# Reading a TonB surface through an antibody's substitutions

The surface that the binder covers is one face of a small domain, where greasy side chains from a helix and a strand sit beside a group of positively charged residues, with a negatively charged loop position at one edge. The target is the energy transducer TonB from Muribaculum intestinale; TonB proteins pass energy from the inner membrane to transporters in the outer membrane. The binder is an antibody Fv, a VH domain paired with a VL domain.

Nothing here is measured: a structure prediction model supplies every structure, and each outcome comes from comparing the interface scores it gives.

Target sequence: MQEDVKADASDEVCLAPDKPAQYPGGEVAMMRWIAANLRYPPVAYENKIQGRVVLQIEISATGEVDKVNVIRDAAPHLNAEAVRVAKKMKGWVPGTYNGRPVRTKMNLPITFKL

Starting design: VH: QVQLQESGAEVMKPGASVKISCKATGYGISMSGMEWVKQRPGHGLEWIGEIIPYLGETYYNEKFKGKATFTADTSSNTAYMQLSSLTSEDSAVYYCARWGADSQYWGQGTTLTVSS VL: DIELTQSPATLSVTPGDSVSLSCRASQSVSNKLHWYQQKSHESPRLLIKYATESASGIPSRFSGSGSGTDFTLSINSVETEDFGMYFCQQARGDLLTFGGGTKLEIK

In silico complex, binder last:
Amino acid sequence: MQEDVKADASDEVCLAPDKPAQYPGGEVAMMRWIAANLRYPPVAYENKIQGRVVLQIEISATGEVDKVNVIRDAAPHLNAEAVRVAKKMKGWVPGTYNGRPVRTKMNLPITFKL
Amino acid sequence: QVQLQESGAEVMKPGASVKISCKATGYGISMSGMEWVKQRPGHGLEWIGEIIPYLGETYYNEKFKGKATFTADTSSNTAYMQLSSLTSEDSAVYYCARWGADSQYWGQGTTLTVSS
Amino acid sequence: DIELTQSPATLSVTPGDSVSLSCRASQSVSNKLHWYQQKSHESPRLLIKYATESASGIPSRFSGSGSGTDFTLSINSVETEDFGMYFCQQARGDLLTFGGGTKLEIK
């Protein structure tokens, strides 16, 4: 068996999983959850600061969001809130490679509009 | 294997419209979205904007509002950019691009020539 | 708009030389600065992300440094396949901008 860079025995990110991590209920459920849990930072709200934060999140082999990087900035308060809400997302089904759960990454865009 | 495949070169007349496609394989475009970039000879790279189908959102560089329109078909995993009211200033190579887990991926470029 | 100024515009070197390319931002972009290589008739290729991190598959002779407004791409021992254009790009806000580029050419 040829070993790929996607070994599931380590805590390294699998860059090309057979199945990506999945949020229960899909993208609609994900949007609904984010909308219900996103808090517009008061300072940003008062100053009418809007923006789009793009995160890259890691979902562990156990389905936990344990590492979040901001790959596209907005304002600092918006960035901080996007990171907070992403880390609170629970219930992810981890990605798989060769039938085994693996750590994966995905992009998660979050928009702050007034 | 992640790959972005753009439609072929186009030769168009002033005033026409053109639609450039970018088909993604190896990932879904809904969450990652798609960015578009223009490069003219003797000029640098210009970011045109992006579409994020998961959010139903588009964002345009102000310079390209009214010129470019982004759409996507998530069932065919293909993003589109339409350029309207073409002029010689629109002659360029147009790239689609996206951030992946390990790198940024670029299409091969679509050469557009607008000539009378 | 955040302007990126790259210098020098052209850098003529002999294979084996080590070089540094500069990118300066008109205001802080934190670490949201990326470096691209573009060879003749090819698409841009990401070299360095977030100022200092190598993209996947990039040779170790490429490295990035800096933060805020001043950034450097270093190439140790230039190889013949390295000649071409190099662009920096900022991704701090909603409008992404590119530098004007540095042409790396054979002396």

Residues are numbered sequentially along each chain, not by an antibody scheme. In the starting model, VH Y54 and M31 meet the target helix at E27, M30 and M31. VH I52, Y54 and L55 press on target P109, and VH E50 forms salt bridges with target R52 and R72. On the VL side, K32 and R92 both pair with target D73, while Y50 rests on target I71. The starting design is the first incumbent.

## 1. VH Y54F + VH Y59F + VL Y50F

Three tyrosines become phenylalanines, each losing only its hydroxyl. VH Y54 (CDR-H2) packs against target E27, M31 and P109, VH Y59 (CDR-H2) against target R52, and VL Y50 (CDR-L2) against target I71. Does the interface need those hydroxyls?

Result: the trio comes out ahead in the prediction and becomes the incumbent. All three rings keep their partners, and F54 adds target M30. Perhaps the rings matter more than the hydroxyls, but no single substitution can be credited.

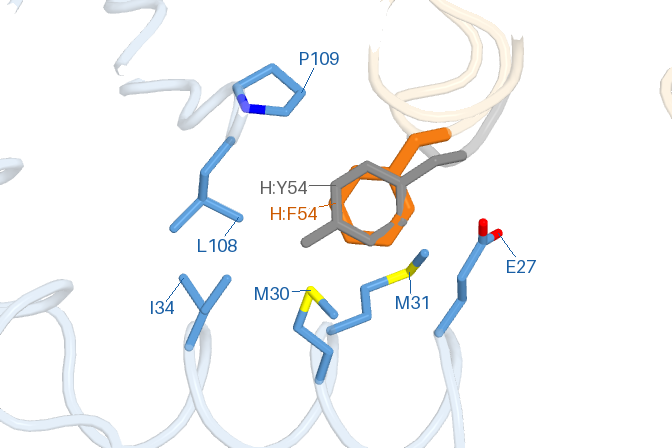
Close-up of VH Y54F, with the old side chain gray, the new one orange and target residues E27, M30, M31, I34, L108 and P109 blue. The close-ups each come from a single predicted structure, whose polar contacts are dashed; a bond that most other predictions lack is treated as absent in the text.

## 2. VH I52V + VH L55I

Both positions are in CDR-H2. I52 packs on target R52 and P109; L55 packs on the same two residues and on T111. Valine is slightly smaller than isoleucine, and isoleucine is leucine with its branch moved. Can such conservative changes be absorbed?

Result: the pair is computed to be strongly unfavorable, and the incumbent stays. The model no longer settles on a reliable placement, so there are no new contacts to read. Side-chain shape may matter here, though the two changes can't be separated.

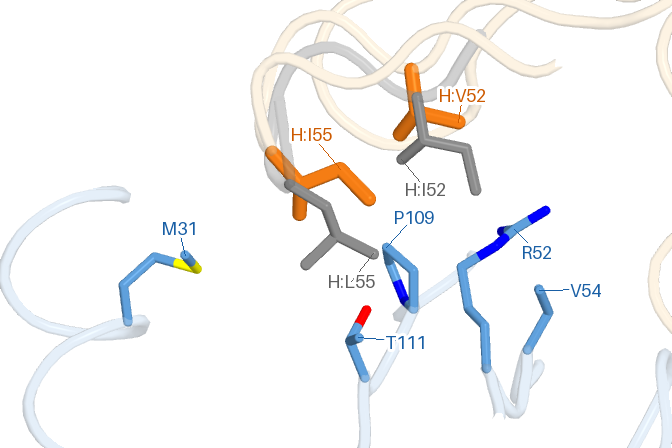
Close-up of VH L55I and I52V, with target residues M31, R52, V54, P109 and T111.

## 3. VH Y27N + VL R92K + VL L95I

VH Y27 (CDR-H1) only grazes target K105. VL R92 (CDR-L3) packs on target D73 and forms a salt bridge with it, and VL L95 (CDR-L3) has no lasting contact. What happens when two peripheral positions change along with a charged one that keeps its charge?

Result: this round falls far behind in the prediction, so the incumbent stays. The binding pose is lost, and the contacts don't say which substitution is responsible.

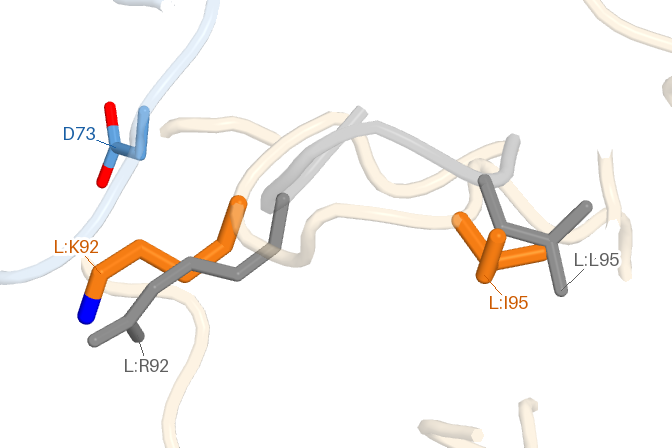
Close-up of VL R92K and L95I, with target residue D73.

## 4. VH T58D + VL R92K

R92K returns, now beside a change at VH T58 (CDR-H2), which has no steady target contact. Aspartate brings a negative charge there, while VL R92 still holds target D73. Is the pair an improvement?

Result: it is computed to be favorable, and both substitutions carry forward. K92 keeps the packing and the salt bridge with D73, while D58 still touches nothing steadily. An added negative charge may suit a target face rich in arginine and lysine, but the contacts don't prove it.

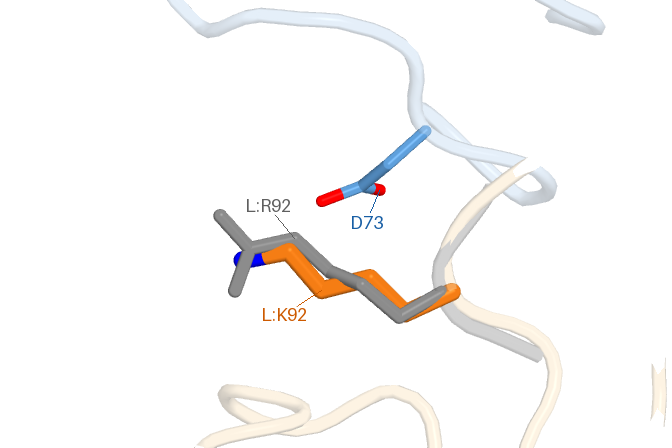
Close-up of VL R92K, with target residue D73.

## 5. VL G93A + VL D94A

Both residues are in CDR-L3. G93 lies close to target R72 and D73, and D94 forms a salt bridge with target R52. Does the loop tolerate two alanines?

Result: the pair comes out behind in the prediction, by a plain margin, and the incumbent stays. A93 has no steady contact, and A94 merely comes near target R72. Losing the negative charge opposite R52 is a likely cost, although G93A may contribute.

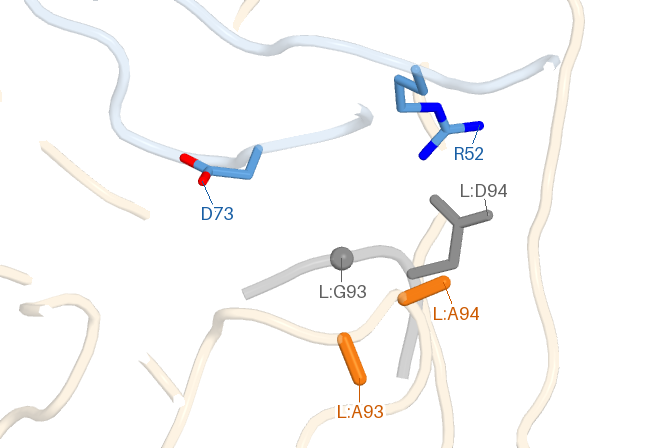
Close-up of VL D94A and G93A, with target residues R52 and D73.

## 6. VH L55W + VL G93T

In the incumbent, VH L55 packs on target R52, P109, I110 and T111, and VL G93 lies near R72 and D73. Tryptophan offers far more surface than leucine, and threonine gives the glycine position a side chain. Does more bulk mean more contact?

Result: the prediction puts this round far behind, and the incumbent stays. No trustworthy pose emerges. Tryptophan may simply be too large for leucine's place, but G93T remains a possible culprit.

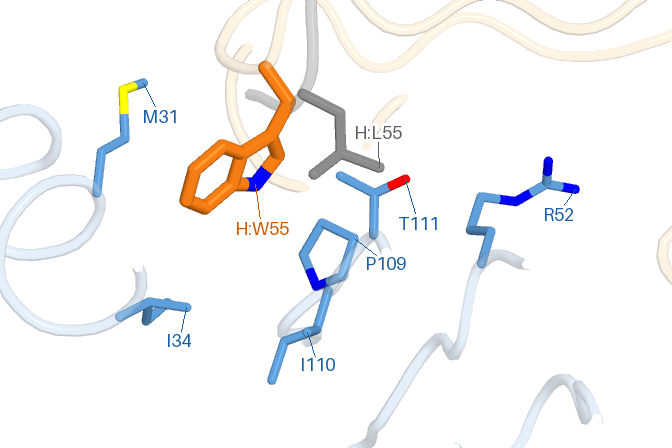
Close-up of VH L55W laid onto the earlier design's pose, with target residues M31, I34, R52, P109, I110 and T111.

## 7. VH E35R + VL F50N + VL A91S

VH E35 (CDR-H1) forms a salt bridge with target R72. VL F50 packs on target I71, and VL A91 (CDR-L3) sits at the margin of I71, R72 and D73. The round reverses one charge, removes one ring and adds a small hydroxyl. Can the interface adapt?

Result: the set is computed to be heavily unfavorable, and the incumbent stays. The model can't place the complex with confidence. Arginine facing target R72 would set like charges together, which is one probable reason among three changes.

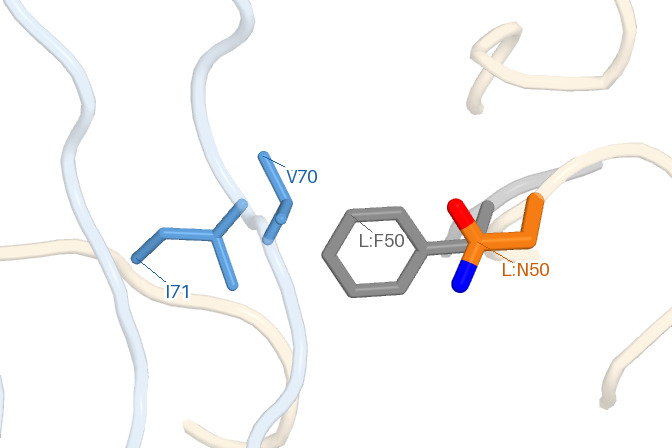
Close-up of VL F50N laid onto the earlier design's pose, with target residues V70 and I71.

## 8. VH E50W + VH L55H

VH E50 (CDR-H2) forms salt bridges with both target R52 and R72. Its neighbor L55 packs on R52, P109, I110 and T111. Can a large aromatic ring replace the acid while histidine replaces the leucine?

Result: the answer comes out far behind in the prediction, and the incumbent stays. Again the pose dissolves. Tryptophan can't supply the negative charge that two arginines had been sharing, a plausible cause that L55H prevents us from isolating.

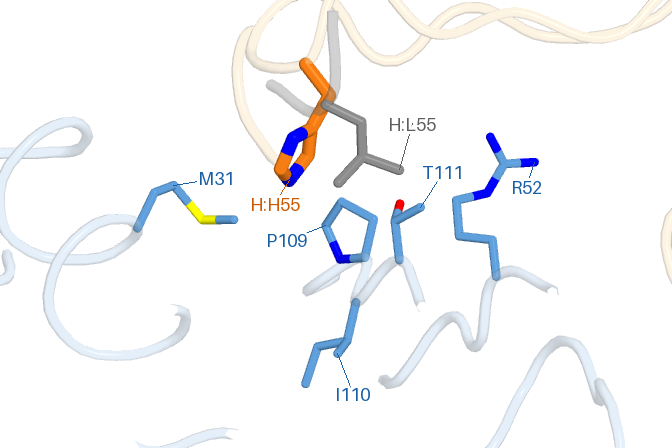
Close-up of VH L55H, with target residues M31, R52, P109, I110 and T111.

## 9. VH F54Y + VH F59Y

This round restores two of the original tyrosines. F54 packs on target E27, M30, M31, I34 and P109; F59 packs on target R52. Do the hydroxyls help in the present background?

Result: the pair is computed to be neutral, about level with the incumbent, which stays. Y54 gives up M30 and I34, and Y59 keeps R52. Elsewhere, VH M31 gains target E27 and L108, and the side chain of VH Y27 hydrogen-bonds to the backbone of target L15. These gains may offset the losses; either aromatic seems workable.

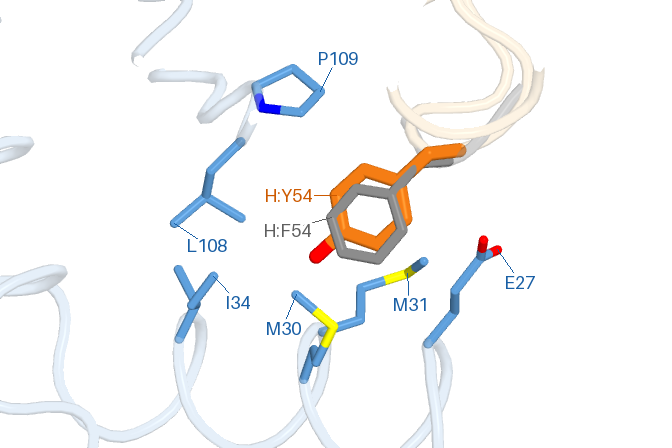
Close-up of VH F54Y, with target residues E27, M30, M31, I34, L108 and P109.

## 10. VH L55Q + VL A91E

L55 still packs on target R52, P109, I110 and T111, and VL A91 still skirts I71, R72 and D73. Glutamine is similar in length to leucine but polar; glutamate brings a charge. Will polarity do?

Result: the round is computed to be very unfavorable, and the incumbent stays. No dependable placement survives. A polar side chain against P109 and I110 is a reasonable suspect, as is a new negative charge near target D73.

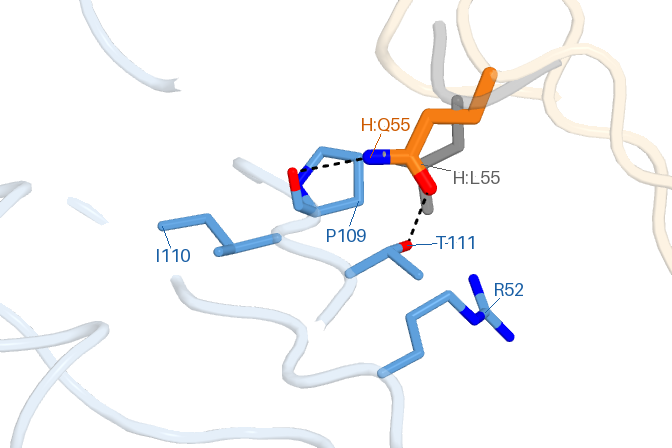
Close-up of VH L55Q, with target residues R52, P109, I110 and T111.

## 11. VH E50G + VH F59L

E50 holds target R52 and R72 by salt bridges, and F59 packs its ring on R52. Glycine removes the first side chain altogether; leucine keeps the second greasy but not aromatic. How much do these two matter to the arginines?

Result: the pair lands far behind in the prediction, and the incumbent stays. The pose is not recovered. Removing the charge that pairs with two arginines probably hurts, but F59L may share the blame.

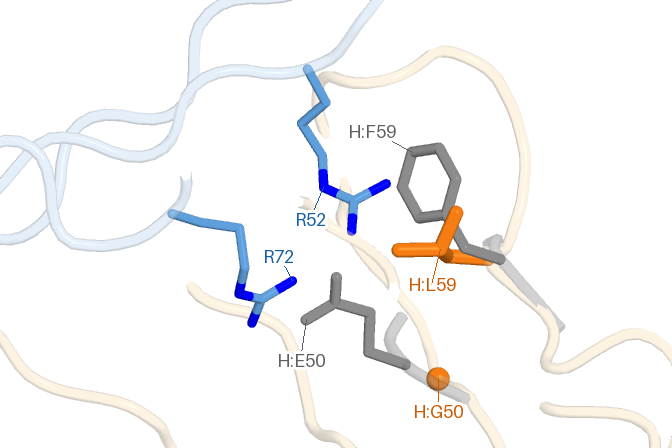
Close-up of VH F59L and E50G laid onto the earlier design's pose, with target residues R52 and R72.

## 12. VH F59L + VH G100S

F59L appears again, this time with E50 intact. Its partner is VH G100 (CDR-H3), whose backbone hydrogen-bonds to target Q56. Does leucine manage in this setting?

Result: no; the pair is computed to be far less favorable than the incumbent, which stays. This time the pose is readable. L59 has only faint contact with target R52 and R72, and S100 loses its hydrogen bond to Q56. VL D94 also loses its salt bridge with R52. Leucine lacks the aromatic face that phenylalanine offers to a charged arginine, which may explain part of the drop.

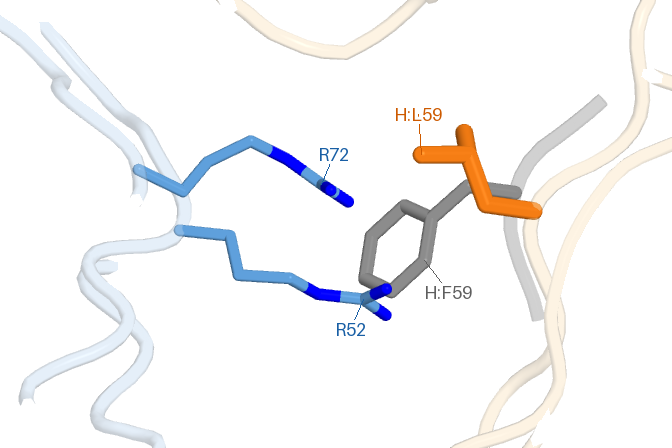
Close-up of VH F59L, with target residues R52 and R72.

## 13. VH Y27D + VL L95I

Neither VH Y27 nor VL L95 has a steady target contact in the incumbent. One substitution introduces a negative charge; the other reshapes a greasy side chain. Can changes away from direct contact matter?

Result: the pair comes out ahead in the prediction, and both substitutions join the incumbent. Neither new residue touches the target steadily. The VL D94 salt bridge with target R52 disappears, as does a backbone hydrogen bond from VH A101 to target K105, so the contacts don't explain the gain. The charge on D27 may favor the basic target face. Since R92K and L95I have now each appeared in a favorable pair, Y27N becomes the leading suspect in round 3.

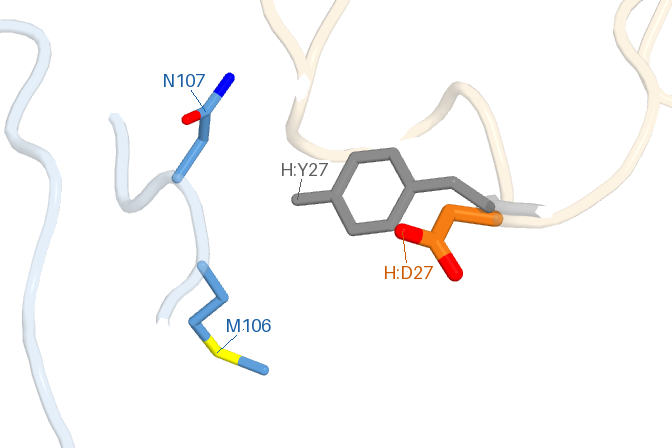
Close-up of VH Y27D, with target residues M106 and N107.

## 14. VH L55M + VH F59Y

L55 now packs on target P109, I110 and T111, and F59 on R52. Methionine is greasy, flexible and unbranched; tyrosine restores a hydroxyl. Is this milder pair acceptable?

Result: it is computed to be far behind, and the incumbent stays. M55 keeps P109 and T111 but loses I110. Y59 packs on R52 and adds a hydrogen bond to it. As F59Y was part of a neutral pair in round 9, L55M draws more suspicion, perhaps because its shape differs.

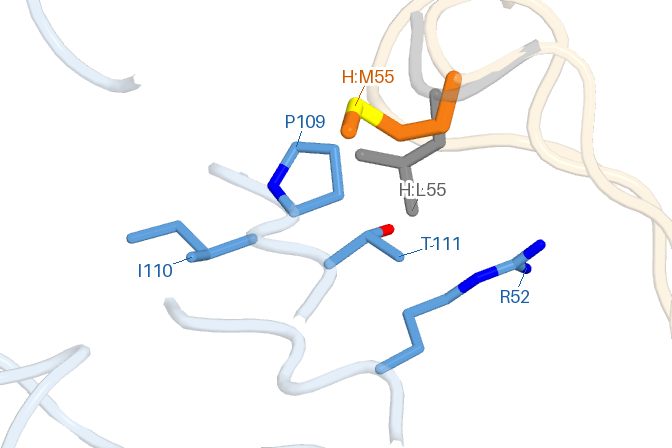
Close-up of VH L55M, with target residues R52, P109, I110 and T111.

## 15. VH F54Y + VH D102W + VL K32H

F54 spans target E27, M30, M31, I34 and P109. VH D102 (CDR-H3) packs on target L15, and VL K32 (CDR-L1) packs on I71 and D73 and forms a salt bridge with D73. Can new contacts make up for a changed charge pattern?

Result: the trio comes out far behind in the prediction, and the incumbent stays. W102 reaches target V13, C14 and L15, and Y54 hydrogen-bonds to the backbone of target M31. H32 keeps a hydrogen bond to D73 but not the salt bridge. Histidine is usually only partly charged, so a weaker hold on D73 is one possible cost.

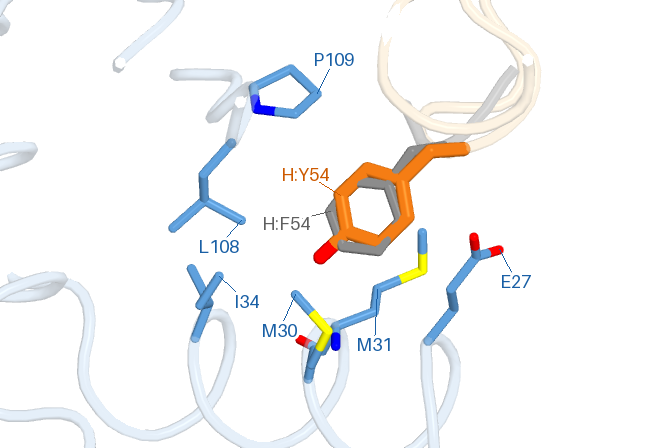
Close-up of VH F54Y, with target residues E27, M30, M31, I34, L108 and P109.

## 16. VH S30R + VL L96P

VH S30 (CDR-H1) hydrogen-bonds to target E27, and VL L96 (CDR-L3) packs on target R72. Arginine could meet the glutamate with an opposite charge. Is that an upgrade?

Result: the pair is computed to be unfavorable, plainly though not drastically, and the incumbent stays. R30 does form the salt bridge with E27, and P96 still packs on R72. However, VH F54 loses target I34, while VL K32 and K92 lose their packing on D73. The contacts don't settle which substitution costs more.

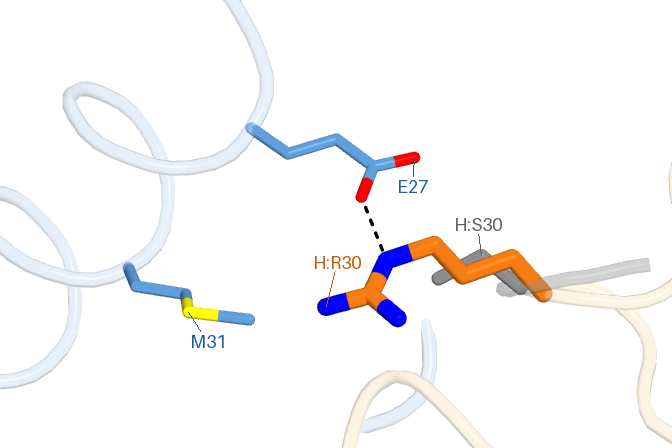
Close-up of VH S30R, with target residues E27 and M31.

## 17. VH S32R + VH D102R

VH S32 (CDR-H1) lies at the edge of target N107, and D102 packs on target L15. Both become arginine. Does added reach help?

Result: the pair falls far behind in the prediction, and the incumbent stays. R32 hydrogen-bonds to N107 and packs on it, and R102 still packs on L15. Extra positive charge facing a target surface that already carries R52, R72 and K105 is probably unwelcome.

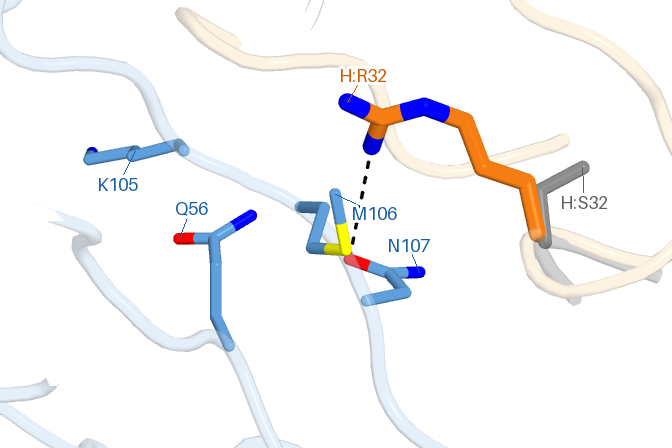
Close-up of VH S32R, with target residues Q56, K105, M106 and N107.

## 18. VH E35F + VH E50Y + VH L55V

E35 now lies near target R72 without a firm contact, E50 keeps its salt bridges with R52 and R72, and L55 packs on P109, I110 and T111. Two acids become aromatic, and leucine becomes the smaller valine. Can greasy surface replace charge?

Result: the set is computed to be strongly unfavorable, and the incumbent stays. The pose is lost once more. Removing two negative charges near the arginines is a likely contributor, with L55V unresolved.

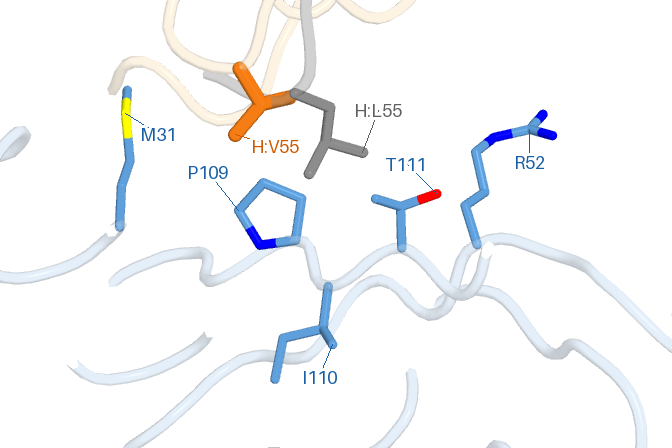
Close-up of VH L55V laid onto the earlier design's pose, with target residues M31, R52, P109, I110 and T111.

## What this target wants from a binder

The best design is the incumbent from round 13. It carries VH Y27D, Y54F, T58D and Y59F, with VL Y50F, R92K and L95I, and is predicted to be far better than the start.

Final design: VH: QVQLQESGAEVMKPGASVKISCKATGDGISMSGMEWVKQRPGHGLEWIGEIIPFLGEDFYNEKFKGKATFTADTSSNTAYMQLSSLTSEDSAVYYCARWGADSQYWGQGTTLTVSS VL: DIELTQSPATLSVTPGDSVSLSCRASQSVSNKLHWYQQKSHESPRLLIKFATESASGIPSRFSGSGSGTDFTLSINSVETEDFGMYFCQQAKGDILTFGGGTKLEIK

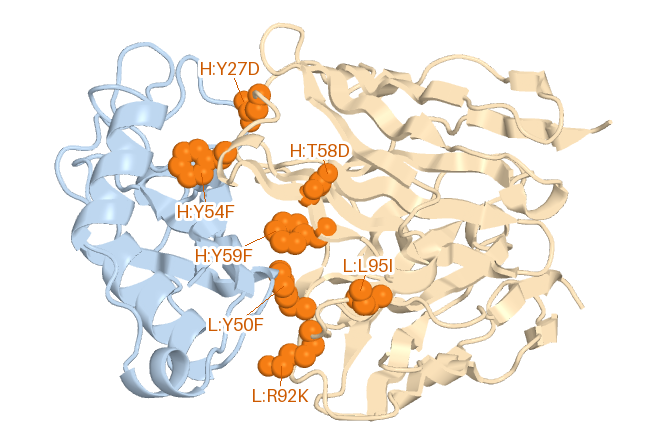
The whole final complex, with the target pale blue, the binder pale orange and the side chains that differ from the start as orange spheres.

The predictions favor negative charge opposite target R52 and R72. VH E50 supplies it, and every round that replaces E50 falls far behind, though always with other changes. VH E35 follows the same pattern. VL D94 can pair with R52 too, but the best design does without that salt bridge.

Against target P109, I110 and T111, the predictions favor leucine at VH 55. Isoleucine, valine, methionine, tryptophan, histidine and glutamine all appear in rounds that fall far behind, never alone, so the pattern is strong but not isolated.

Aromatic rings suit VH 54, over the helix and P109, and VH 59, over R52. Phenylalanine and tyrosine look interchangeable there, while leucine at 59 fails in both of its pairings. VL F50 offers a ring to target I71.

Target D73 calls for positive charge from VL 32 and 92; lysine serves at both, and arginine also holds D73 at 92. At VH 100, glycine keeps a backbone hydrogen bond to target Q56 that is lost with serine.

Acids at VH 27 and 58 belong to the favorable rounds without touching the target, so their benefit remains tentative. What the predictions advise against is extra positive charge at VH 30, 32 or 102, and judging a substitution by its new contacts alone: several rounds gain contacts and still come out behind.